Engineer: The target is an NADPH-dependent FMN reductase-like domain-containing protein from Actinomycetes: MVTAVVVGNPKPASRTLTAATHVARKLTGNEPDLVVDIATLGPRVLDWSDAEVTQLVEAVGAADLVIVASPTYKGTYTGLLKVFLDRFAGGTGLRGLAVPLLLGASPAHSLAPELTLRPVLTELGATVPGRGLYVIDRDHEDPEAYAAWLAATRPLVERVAGVNA

The starting antibody Fv is: VH: QVQLVQSGAEVKKPGASVKVSCKASGYPLRYYSINWVRQAPRQGLEWMGMISLKSGKTRYAQKFKDRVTMTRDTSTSTVYMELSSLRSEDTAVYYCARLPTLTILPTGAYWGQGTLVTVSS VL: DIVMTQTPLSLSVTPGQPASISCRSSESLLFYGDISDLYWYLHKPGQPPQLLIYLASYRASGVPDRFSGSGSGTDFTLKISRVEAEDVGVYYCMQGLKHPITFGGGTKVEIK

Predicted structure:
């Protein structure tokens, strides 16, 4: 299963990246094949003629599974993530499974990945297995922060992988 | 396994051409530009140019632009670097590489093993 | 072209002692905010170059924490807190901000 991780944190090498990589590893048993830490693109993400950014968009769109992750800003994902997601074609830009993941400080935003990020991923053509995942950011290294979600979601991911056999 | 695998060493005479191959295996590499970097004996690393494996678009360092041609074959996931009008100072180890200008790749080799090209009369 | 100047040209280090390598660019490498488009490689004998530090200060995956990068703009430093035998090789800084991509001249690190 070809797996990508996309992270919309404004600084590279964030807790969000750690969490997204962990989820990819736990769903597939392997390291992700592609990691896009959007902050490293800087202003190039705004340049629709940039060939390397276009190639990254195509590579992410071709993955069997993509973890799309962001810190929670103002109850939703970051504007930086949305700028990158705007590069994908509607309906066909994401061809496989996508997992929305948000990290935040407050349980009050626990539905933010499901209510705010899932709709965007679905618009781009992805299938989103189960619910979006919300992780309290200080708990991002605690396996219990992921356990119930993994138990519910991994069988759905495995079922789709089996159908493609 | 993500890998860049290069063709073997070559010995050429001045004025000849050499064509070095670099086969990209593994998912992310076929979406990246592949860079060519050389190292002459007792010298540092020198960037020669780059080619997109997917689109075939190229960019060459000014020093090499009149003598270098980079091409690719998408069916075999292979890029080629051809250097013409060879001189003795072109004796070097030539590397193909994915350079970290856009993404963080947590695993895998981003450099080919290198190809020694010797230009001697 | 952006010229990358490394000092010193070589270091001979007693095992367990610190090492420090300087890289200076002819133009600012500030790319966005406080991020500098500067990379550190180790080229060990018989191996291709290995990425150690990206964007001046972030360790690449699998790189020991005794390696650290610092600096911004035009002046950068790679530090090894305690040099080990496996750290022998030639260290290069590289800028990715503008084409042509350019490397420093290299710093050879040896164990005394």
């Amino acid at each position: 299963m070809v797996t990508a991780v996309v992270v919309g944190n404004p600084k590279p090498a964030s807790r969000t990246l750690t969490a997204a990589t962990h989820v990819a590893r736990k769903l597939t048993g392997n390291e992700p094949d592609l990691v896009v830490d959007i902050a490293t693109l800087g202003p190039r993400v705004l340049d629709w003629s940039d060939a390397e950014v276009t190639q990254l968009v195509e590579a992410v769109g071709a993955a069997d599974l993509v973890i799309v992750a962001s810190p929670t800003y103002k109850g939703t994902y970051t504007g930086l993530l949305k700028v990158f997601l705007d590069r994908f074609a509607g309906g066909t830009g994401l061809r496989g499974l996508a997992v929305p993941l948000l990290l935040g400080a407050s349980p009050a935003h626990s539905l933010a990945p499901e209510l705010t990020l899932r709709p965007v991923l679905t618009e781009l053509g992805a299938t989103v297995p189960g619910r979006g995942l919300y992780v309290i950011d200080r708990d991002h290294e605690d396996p219990e922060a992921y356990a119930a979600w993994l138990a519910a979601t991994r069988p759905l991911v495995e079922r789709v992988a089996g159908v493609n056999a | 396994q993500v890998q860049l695998v290069q063709s073997g060493a070559e010995v050429k005479k001045p004025g000849a051409s050499v064509k070095v191959s670099c086969k990209a295996s593994g998912y992310p590499l076929r979406y990246y530009s592949i860079n060519w970097v050389r190292q002459a004996p007792r010298q540092g690393l020198e960037w020669m140019g780059m080619i997109s494996l997917k689109s075939g678009k190229t960019r060459y360092a000014q020093k090499f632009k009149d003598r270098v041609t980079m091409t690719r074959d998408t069916s075999t996931s292979t890029v080629y670097m051809e250097l013409s009008s060879l001189r003795s100072e072109d004796t070097a180890v030539y590397y193909c590489a994915r350079l970290p200008t856009l993404t963080i790749l947590p695993t895998g080799a981003y450099w080919g093993q290198g190809t020694l090209v010797t230009v001697s009369s | 072209d952006i010229v990358m100047t490394q000092t010193p040209l070589s270091l001979s280090v007693t095992p367990g002692q610190p090492a420090s390598i300087s890289c200076r660019s002819s133009e600012s490498l500030l790319f966005y905010g406080d991020i500098s488009d500067l990379y550190w490689y180790l080229h060990k004998p018989g191996q291709p170059p290995q990425l150690l530090i990206y964007l001046a200060s972030y360790r690449a995956s699998g790189v020991p924490d005794r390696f650290s990068g610092s600096g911004s703009g035009t002046d950068f430093t790679l530090k090894i807190s305690r040099v080990e035998a496996e750290d022998v090789g030639v260290y290069y800084c590289m800028q990715g901000l503008k084409h042509p991509i350019t490397f420093g001249g290299g710093t050879k690190v040896e164990i005394k």

Where do they meet?

Analyst: The site centers on a target strand, L34 to D37, continues through T40 to R44, and includes a helix face from E52 to A62 and loop residues such as V2, P12 and A13. Numbering is sequential along each chain, and antibody residues are marked VH or VL. Every structure and every gain, loss or tie here is a computational estimate, not a measurement.

Engineer: Take L to A at position 55 of VL, where the leucine rests against target T40. Which is predicted to bind more tightly, variant or parent sequence?

Analyst: The parent sequence, so it stays. Alanine makes no lasting contact, and VH T101 loses its hydrogen bond to target E52, although VH T107 picks up target P32. A methyl group is probably too short to cover T40.

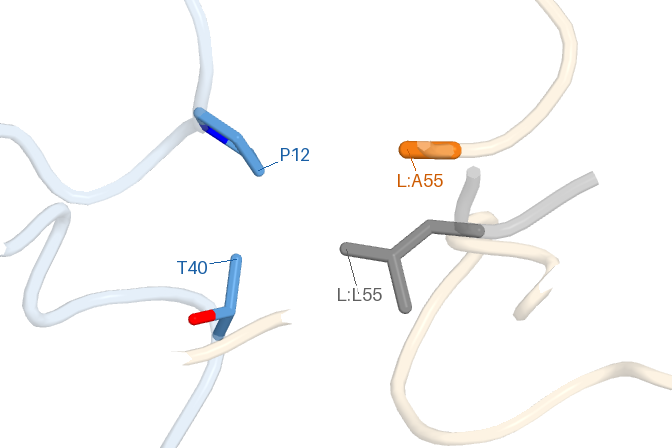
L to A at VL position 55 near target P12 and T40, with the old side chain gray, the new one orange and target residues blue. Throughout, dashed lines are the polar contacts of just the one model drawn; the discussion ignores those that don't recur across predictions.

Engineer: VH Y27, in CDR-H1, lies against target V2, D33, L34 and A59 and hydrogen bonds to the A59 backbone. Is Y to W at position 27 a gain or a loss?

Analyst: Seemingly neither; the prediction is a wash, and tyrosine stays. Tryptophan touches the same residues plus target A62 and A63, but lacks the hydrogen bond. The broader ring may offset that loss.

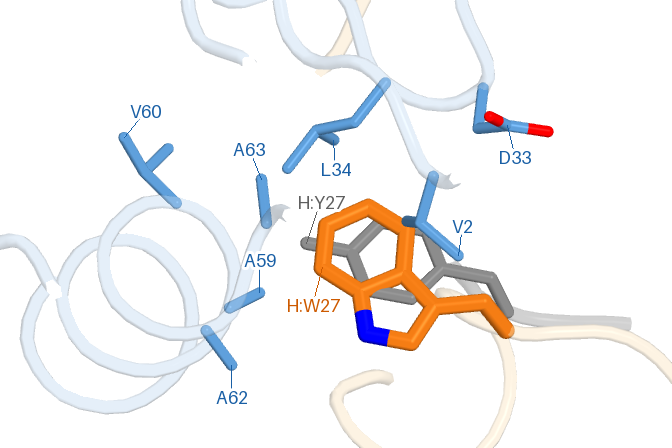
Y to W at VH position 27, with target V2, D33, L34, A59, A62 and A63.

Engineer: VL F31, in CDR-L1, covers target L41, G42, P43 and R44. Should F to Y at position 31 be avoided?

Analyst: No, it boosts predicted binding, and this variant becomes the parent sequence. Tyrosine keeps those contacts and adds a hydrogen bond to the target L41 backbone. Its hydroxyl likely anchors a ring that already fits.

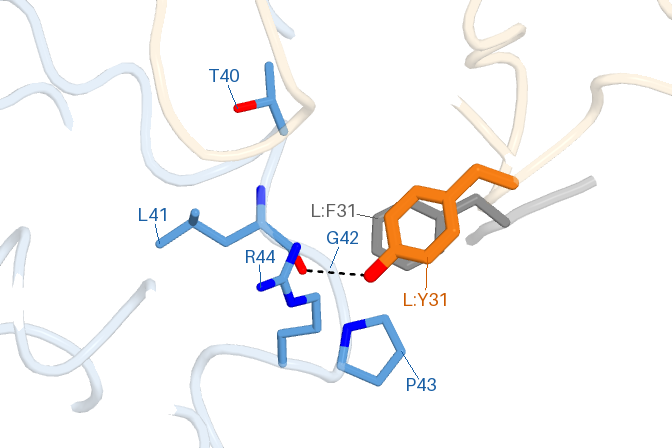
F to Y at VL position 31, beside target T40 through R44.

Engineer: In this parent sequence, VH L105 of CDR-H3 touches target D37. Is L to V at position 105 an upgrade or a downgrade?

Analyst: Neither; it is modelled as a sideways move and is not adopted. Valine touches target V35 and D37 and forms a backbone-to-backbone hydrogen bond with V35. Beta-branched residues suit such strand pairing, but VH Y27 loses its hold on target L34 and A59, perhaps cancelling any benefit.

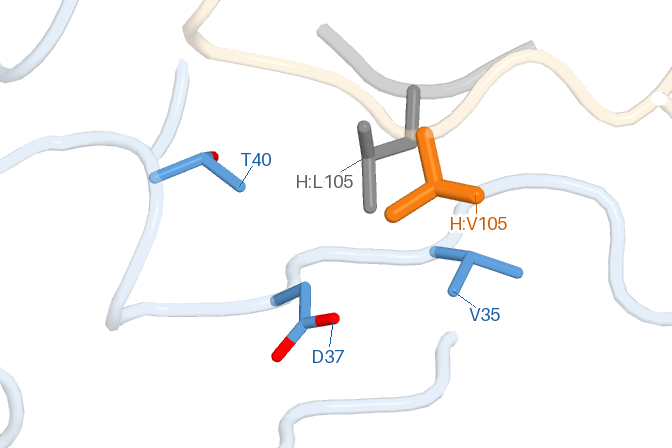
L to V at VH position 105, with target V35, D37 and T40.

Engineer: VL I35 only grazes target P12, A39 and T40. If I introduce I to P at position 35, does binding go down?

Analyst: Yes, predicted binding drops sharply, so isoleucine stays. The variant has no reliable bound arrangement, leaving no contacts to interpret. Proline restricts the backbone and removes an amide hydrogen, so it may distort CDR-L1.

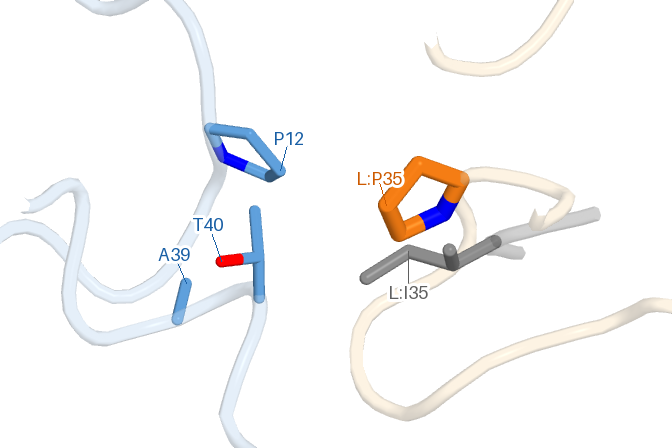
I to P at VL position 35, with target P12, A39 and T40.

Engineer: Next is Y to F at position 32 of VH, where tyrosine just brushes target L34. Does the variant or the parent sequence bind more tightly?

Analyst: The variant, by prediction, and it becomes the parent sequence. Phenylalanine settles against target L34, L56 and A59, a nonpolar patch that probably accepts the ring more readily without its hydroxyl. VH I104 also gains contact with target L34, and the VH L105 backbone pairs with target V35.

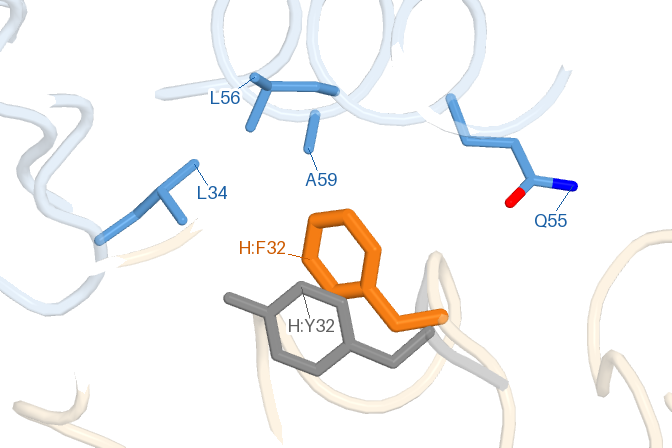
Y to F at VH position 32, among target L34, Q55, L56 and A59.

Engineer: Back to VH Y27, still on target V2, D33, L34 and A59. Is Y to T at position 27 a gain or a loss?

Analyst: Seemingly a loss in computed binding, so it is set aside. Threonine finds no stable contact. VH P28 reaches target V2 and VH Y31 reaches target A62, but these apparently cannot replace the ring.

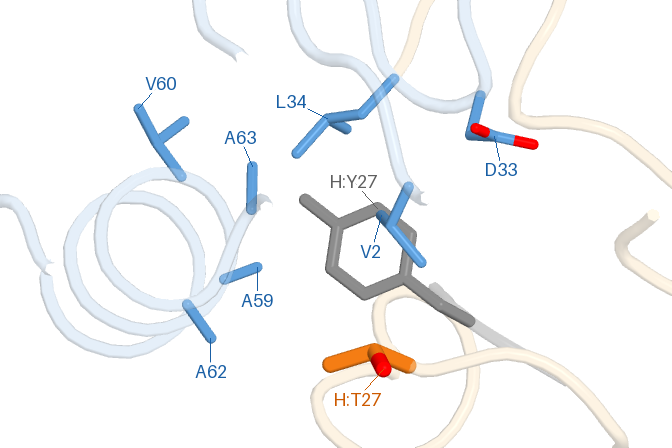
Y to T at VH position 27, with target V2, D33, L34 and A59.

Engineer: And should Y to S at position 27, replacing that same ring and its hydrogen bond, be avoided?

Analyst: Yes, expected binding drops, and tyrosine stays. Serine hardly reaches target V2, and VH L105 loses its backbone bond to target V35. With tryptophan tolerated and both small alcohols worse, the position seems to need a large surface more than a hydroxyl.

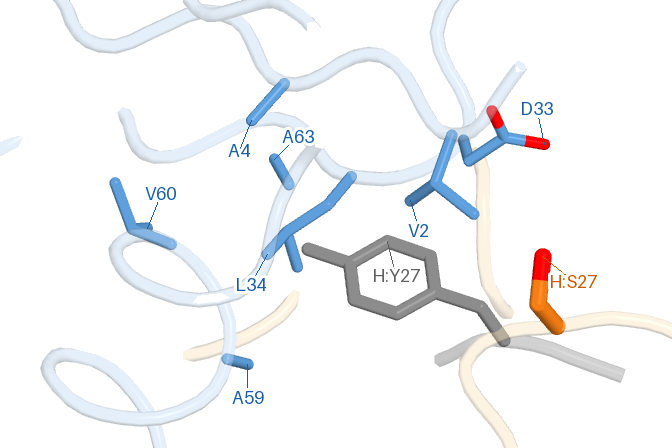
Y to S at VH position 27, with target V2, A4, D33, L34 and A59.

Engineer: VH Y31 sits against E58 and A59 on the target helix. Is Y to K at position 31 an upgrade or a downgrade?

Analyst: A large predicted downgrade, so it is dropped. Lysine keeps target A59 but forms no salt bridge with E58, despite the opposite charge. VH F32 and I104 both lose target L34. The ring probably helps seat its neighbors as well as covering the helix.

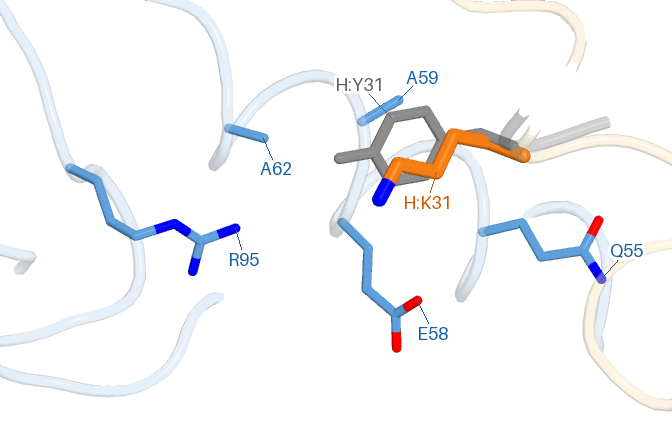
Y to K at VH position 31, with target Q55, E58, A59 and A62.

Engineer: VH I104 contacts target L34, and VL Y32 lies on target G42 and P43. If I introduce I to L at position 104 of VH with Y to A at position 32 of VL, does binding go down?

Analyst: Yes, it drops in the model, and neither is kept. Leucine only skims target L34, alanine scarcely meets target P43, and the VH L105 backbone bond to target V35 disappears. Altered branching or the missing ring could be responsible; this variant cannot separate them.

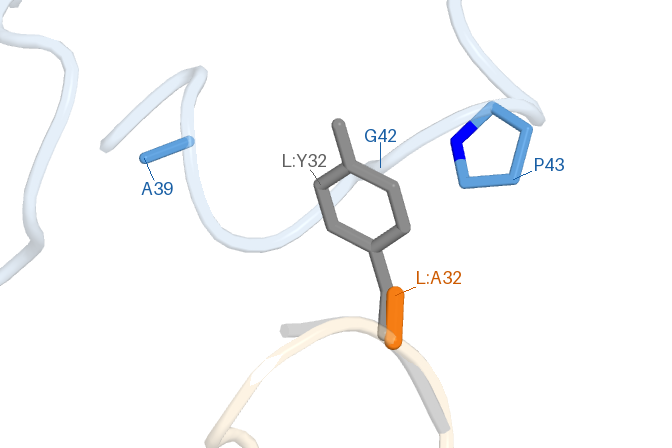
Y to A at VL position 32, with target A39, G42 and P43.

Engineer: Now combine T to G at position 103 and L to V at position 105, both in VH. The threonine touches target L41; the leucine touches target V35 and D37 and pairs with the V35 backbone. Which binds more tightly, variant or parent sequence?

Analyst: The variant, by a wide predicted margin, and both substitutions enter the parent sequence. The VH G103 backbone hydrogen bonds to the target D37 backbone and to T40, while VH L102 gives up its own bond to T40. VH V105 keeps the V35 pairing, and VH I104 gains target L56. Glycine may let the loop lie closer along the strand. Valine alone is neutral in the earlier background, which hints at glycine, but the two may cooperate.

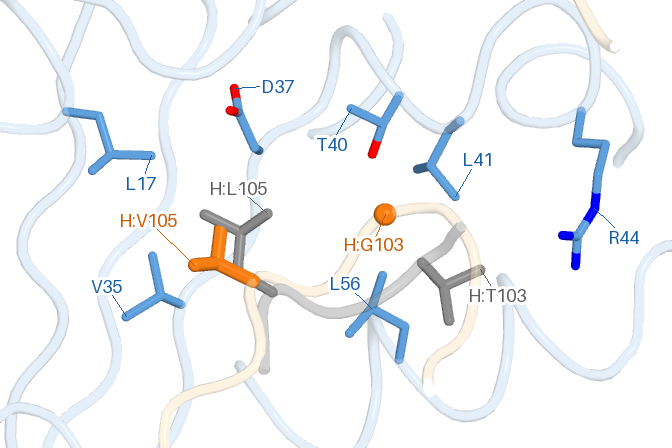
T to G at VH position 103 and L to V at VH position 105, with target V35, D37, T40, L41 and L56.

Engineer: VL Y58, in CDR-L2, leans on target P12 and A13. Is Y to I at position 58 a gain or a loss?

Analyst: Seemingly neither; predicted binding is about level, and tyrosine stays. Isoleucine keeps target A13, while VL I35 takes up target P12, which may compensate for the ring.

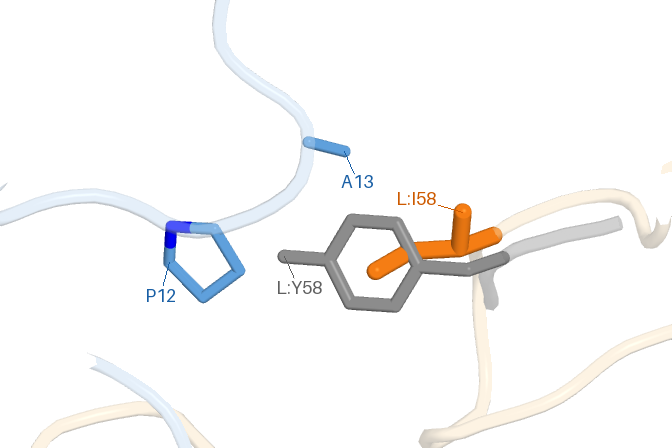
Y to I at VL position 58, with target P12 and A13.

Engineer: VH G103 bonds through its backbone to target D37 and T40. Should G to I at position 103 be avoided?

Analyst: Yes, modelled binding falls, so glycine stays. Isoleucine reaches target R44, E52 and L56, and VH L102 regains its bond to T40, but both of glycine's hydrogen bonds go and VH I104 loses target L56. Side-chain packing here seems a poor trade for backbone pairing.

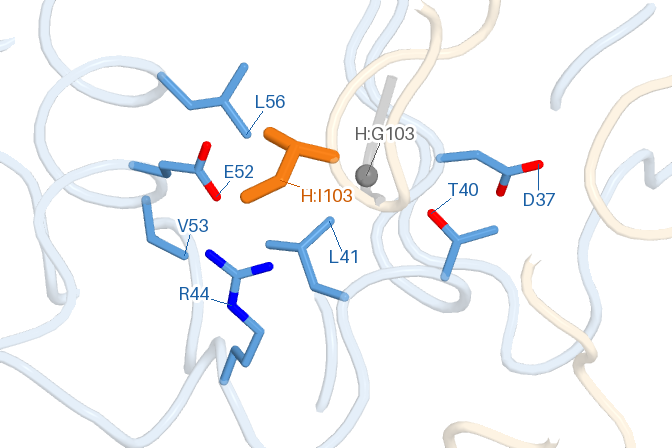
G to I at VH position 103, with target D37, T40, R44, E52 and L56.

Engineer: Consider G to H at position 103 with Y to H at position 110, both in VH. The glycine has those same bonds, and the tyrosine makes marginal contact with target D33. Upgrade or downgrade?

Analyst: A steep computed downgrade, leaving the parent sequence unchanged. VH H103 only brushes target V35, V36 and T40, VH H110 has no persistent contact, and even the VH V105 bond to target V35 is lost. Bulk at 103 plausibly pushes the loop off the strand, though the substitution at 110 may contribute.

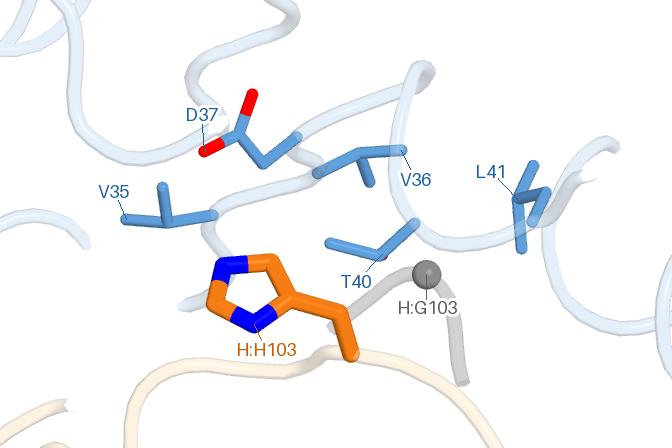
G to H at VH position 103, with target V35, V36, D37, T40 and L41.

Engineer: VH V105 touches target V35 and pairs with its backbone. If I introduce V to A at position 105, does binding go down?

Analyst: No, it is predicted to hold steady, and valine is retained. Alanine preserves both the bond and the contact. Since leucine and valine also tie, the backbone likely matters more here than side-chain size.

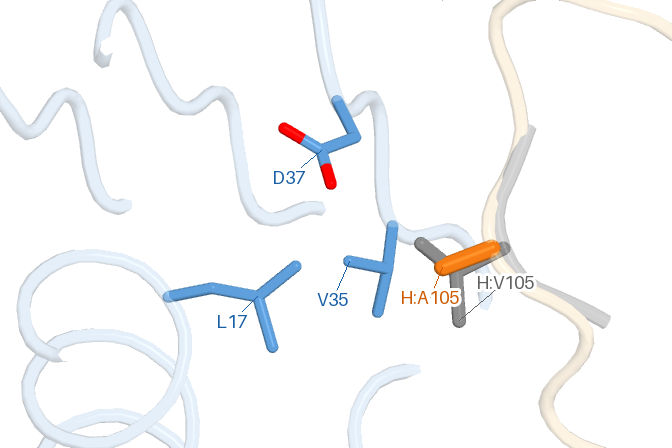
V to A at VH position 105, with target L17, V35 and D37.

Engineer: Which sequence ranks best overall?

Analyst: The one carrying F to Y at position 31 of VL and, in VH, Y to F at position 32, T to G at position 103 and L to V at position 105. Its interface is confidently modelled, and its predicted binding is far better than that of the start: VH: QVQLVQSGAEVKKPGASVKVSCKASGYPLRYFSINWVRQAPRQGLEWMGMISLKSGKTRYAQKFKDRVTMTRDTSTSTVYMELSSLRSEDTAVYYCARLPTLGIVPTGAYWGQGTLVTVSS VL: DIVMTQTPLSLSVTPGQPASISCRSSESLLYYGDISDLYWYLHKPGQPPQLLIYLASYRASGVPDRFSGSGSGTDFTLKISRVEAEDVGVYYCMQGLKHPITFGGGTKVEIK

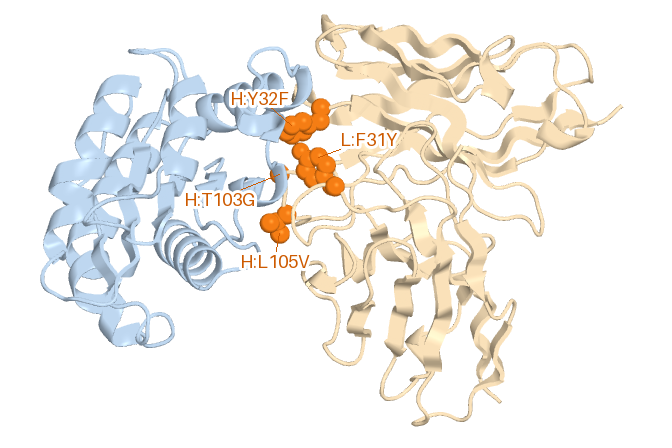
The whole final complex, with the target pale blue, the binder pale orange and side chains that differ from the start as orange spheres.

Engineer: So what does this target want from a binder?

Analyst: The predictions favor a CDR-H3 backbone paired with the target strand at V35 and D37, with glycine at VH 103 and an aliphatic residue of varying size at VH 105. Beside it, they favor phenylalanine at VH 32, which shares target L34 and L56 with VH I104. A large aromatic suits VH 27, and tyrosine at VH 31 covers the helix, where VH K54 makes a salt bridge with target E58. In VL, they favor tyrosine at 31 for its bond to the target L41 backbone and leucine at 55 against target T40, while 58 accepts tyrosine or isoleucine.

They argue against bulk at VH 103, small polar residues at VH 27, lysine at VH 31, alanine at VL 55 and proline at VL 35, and against combining leucine at VH 104 with alanine at VL 32.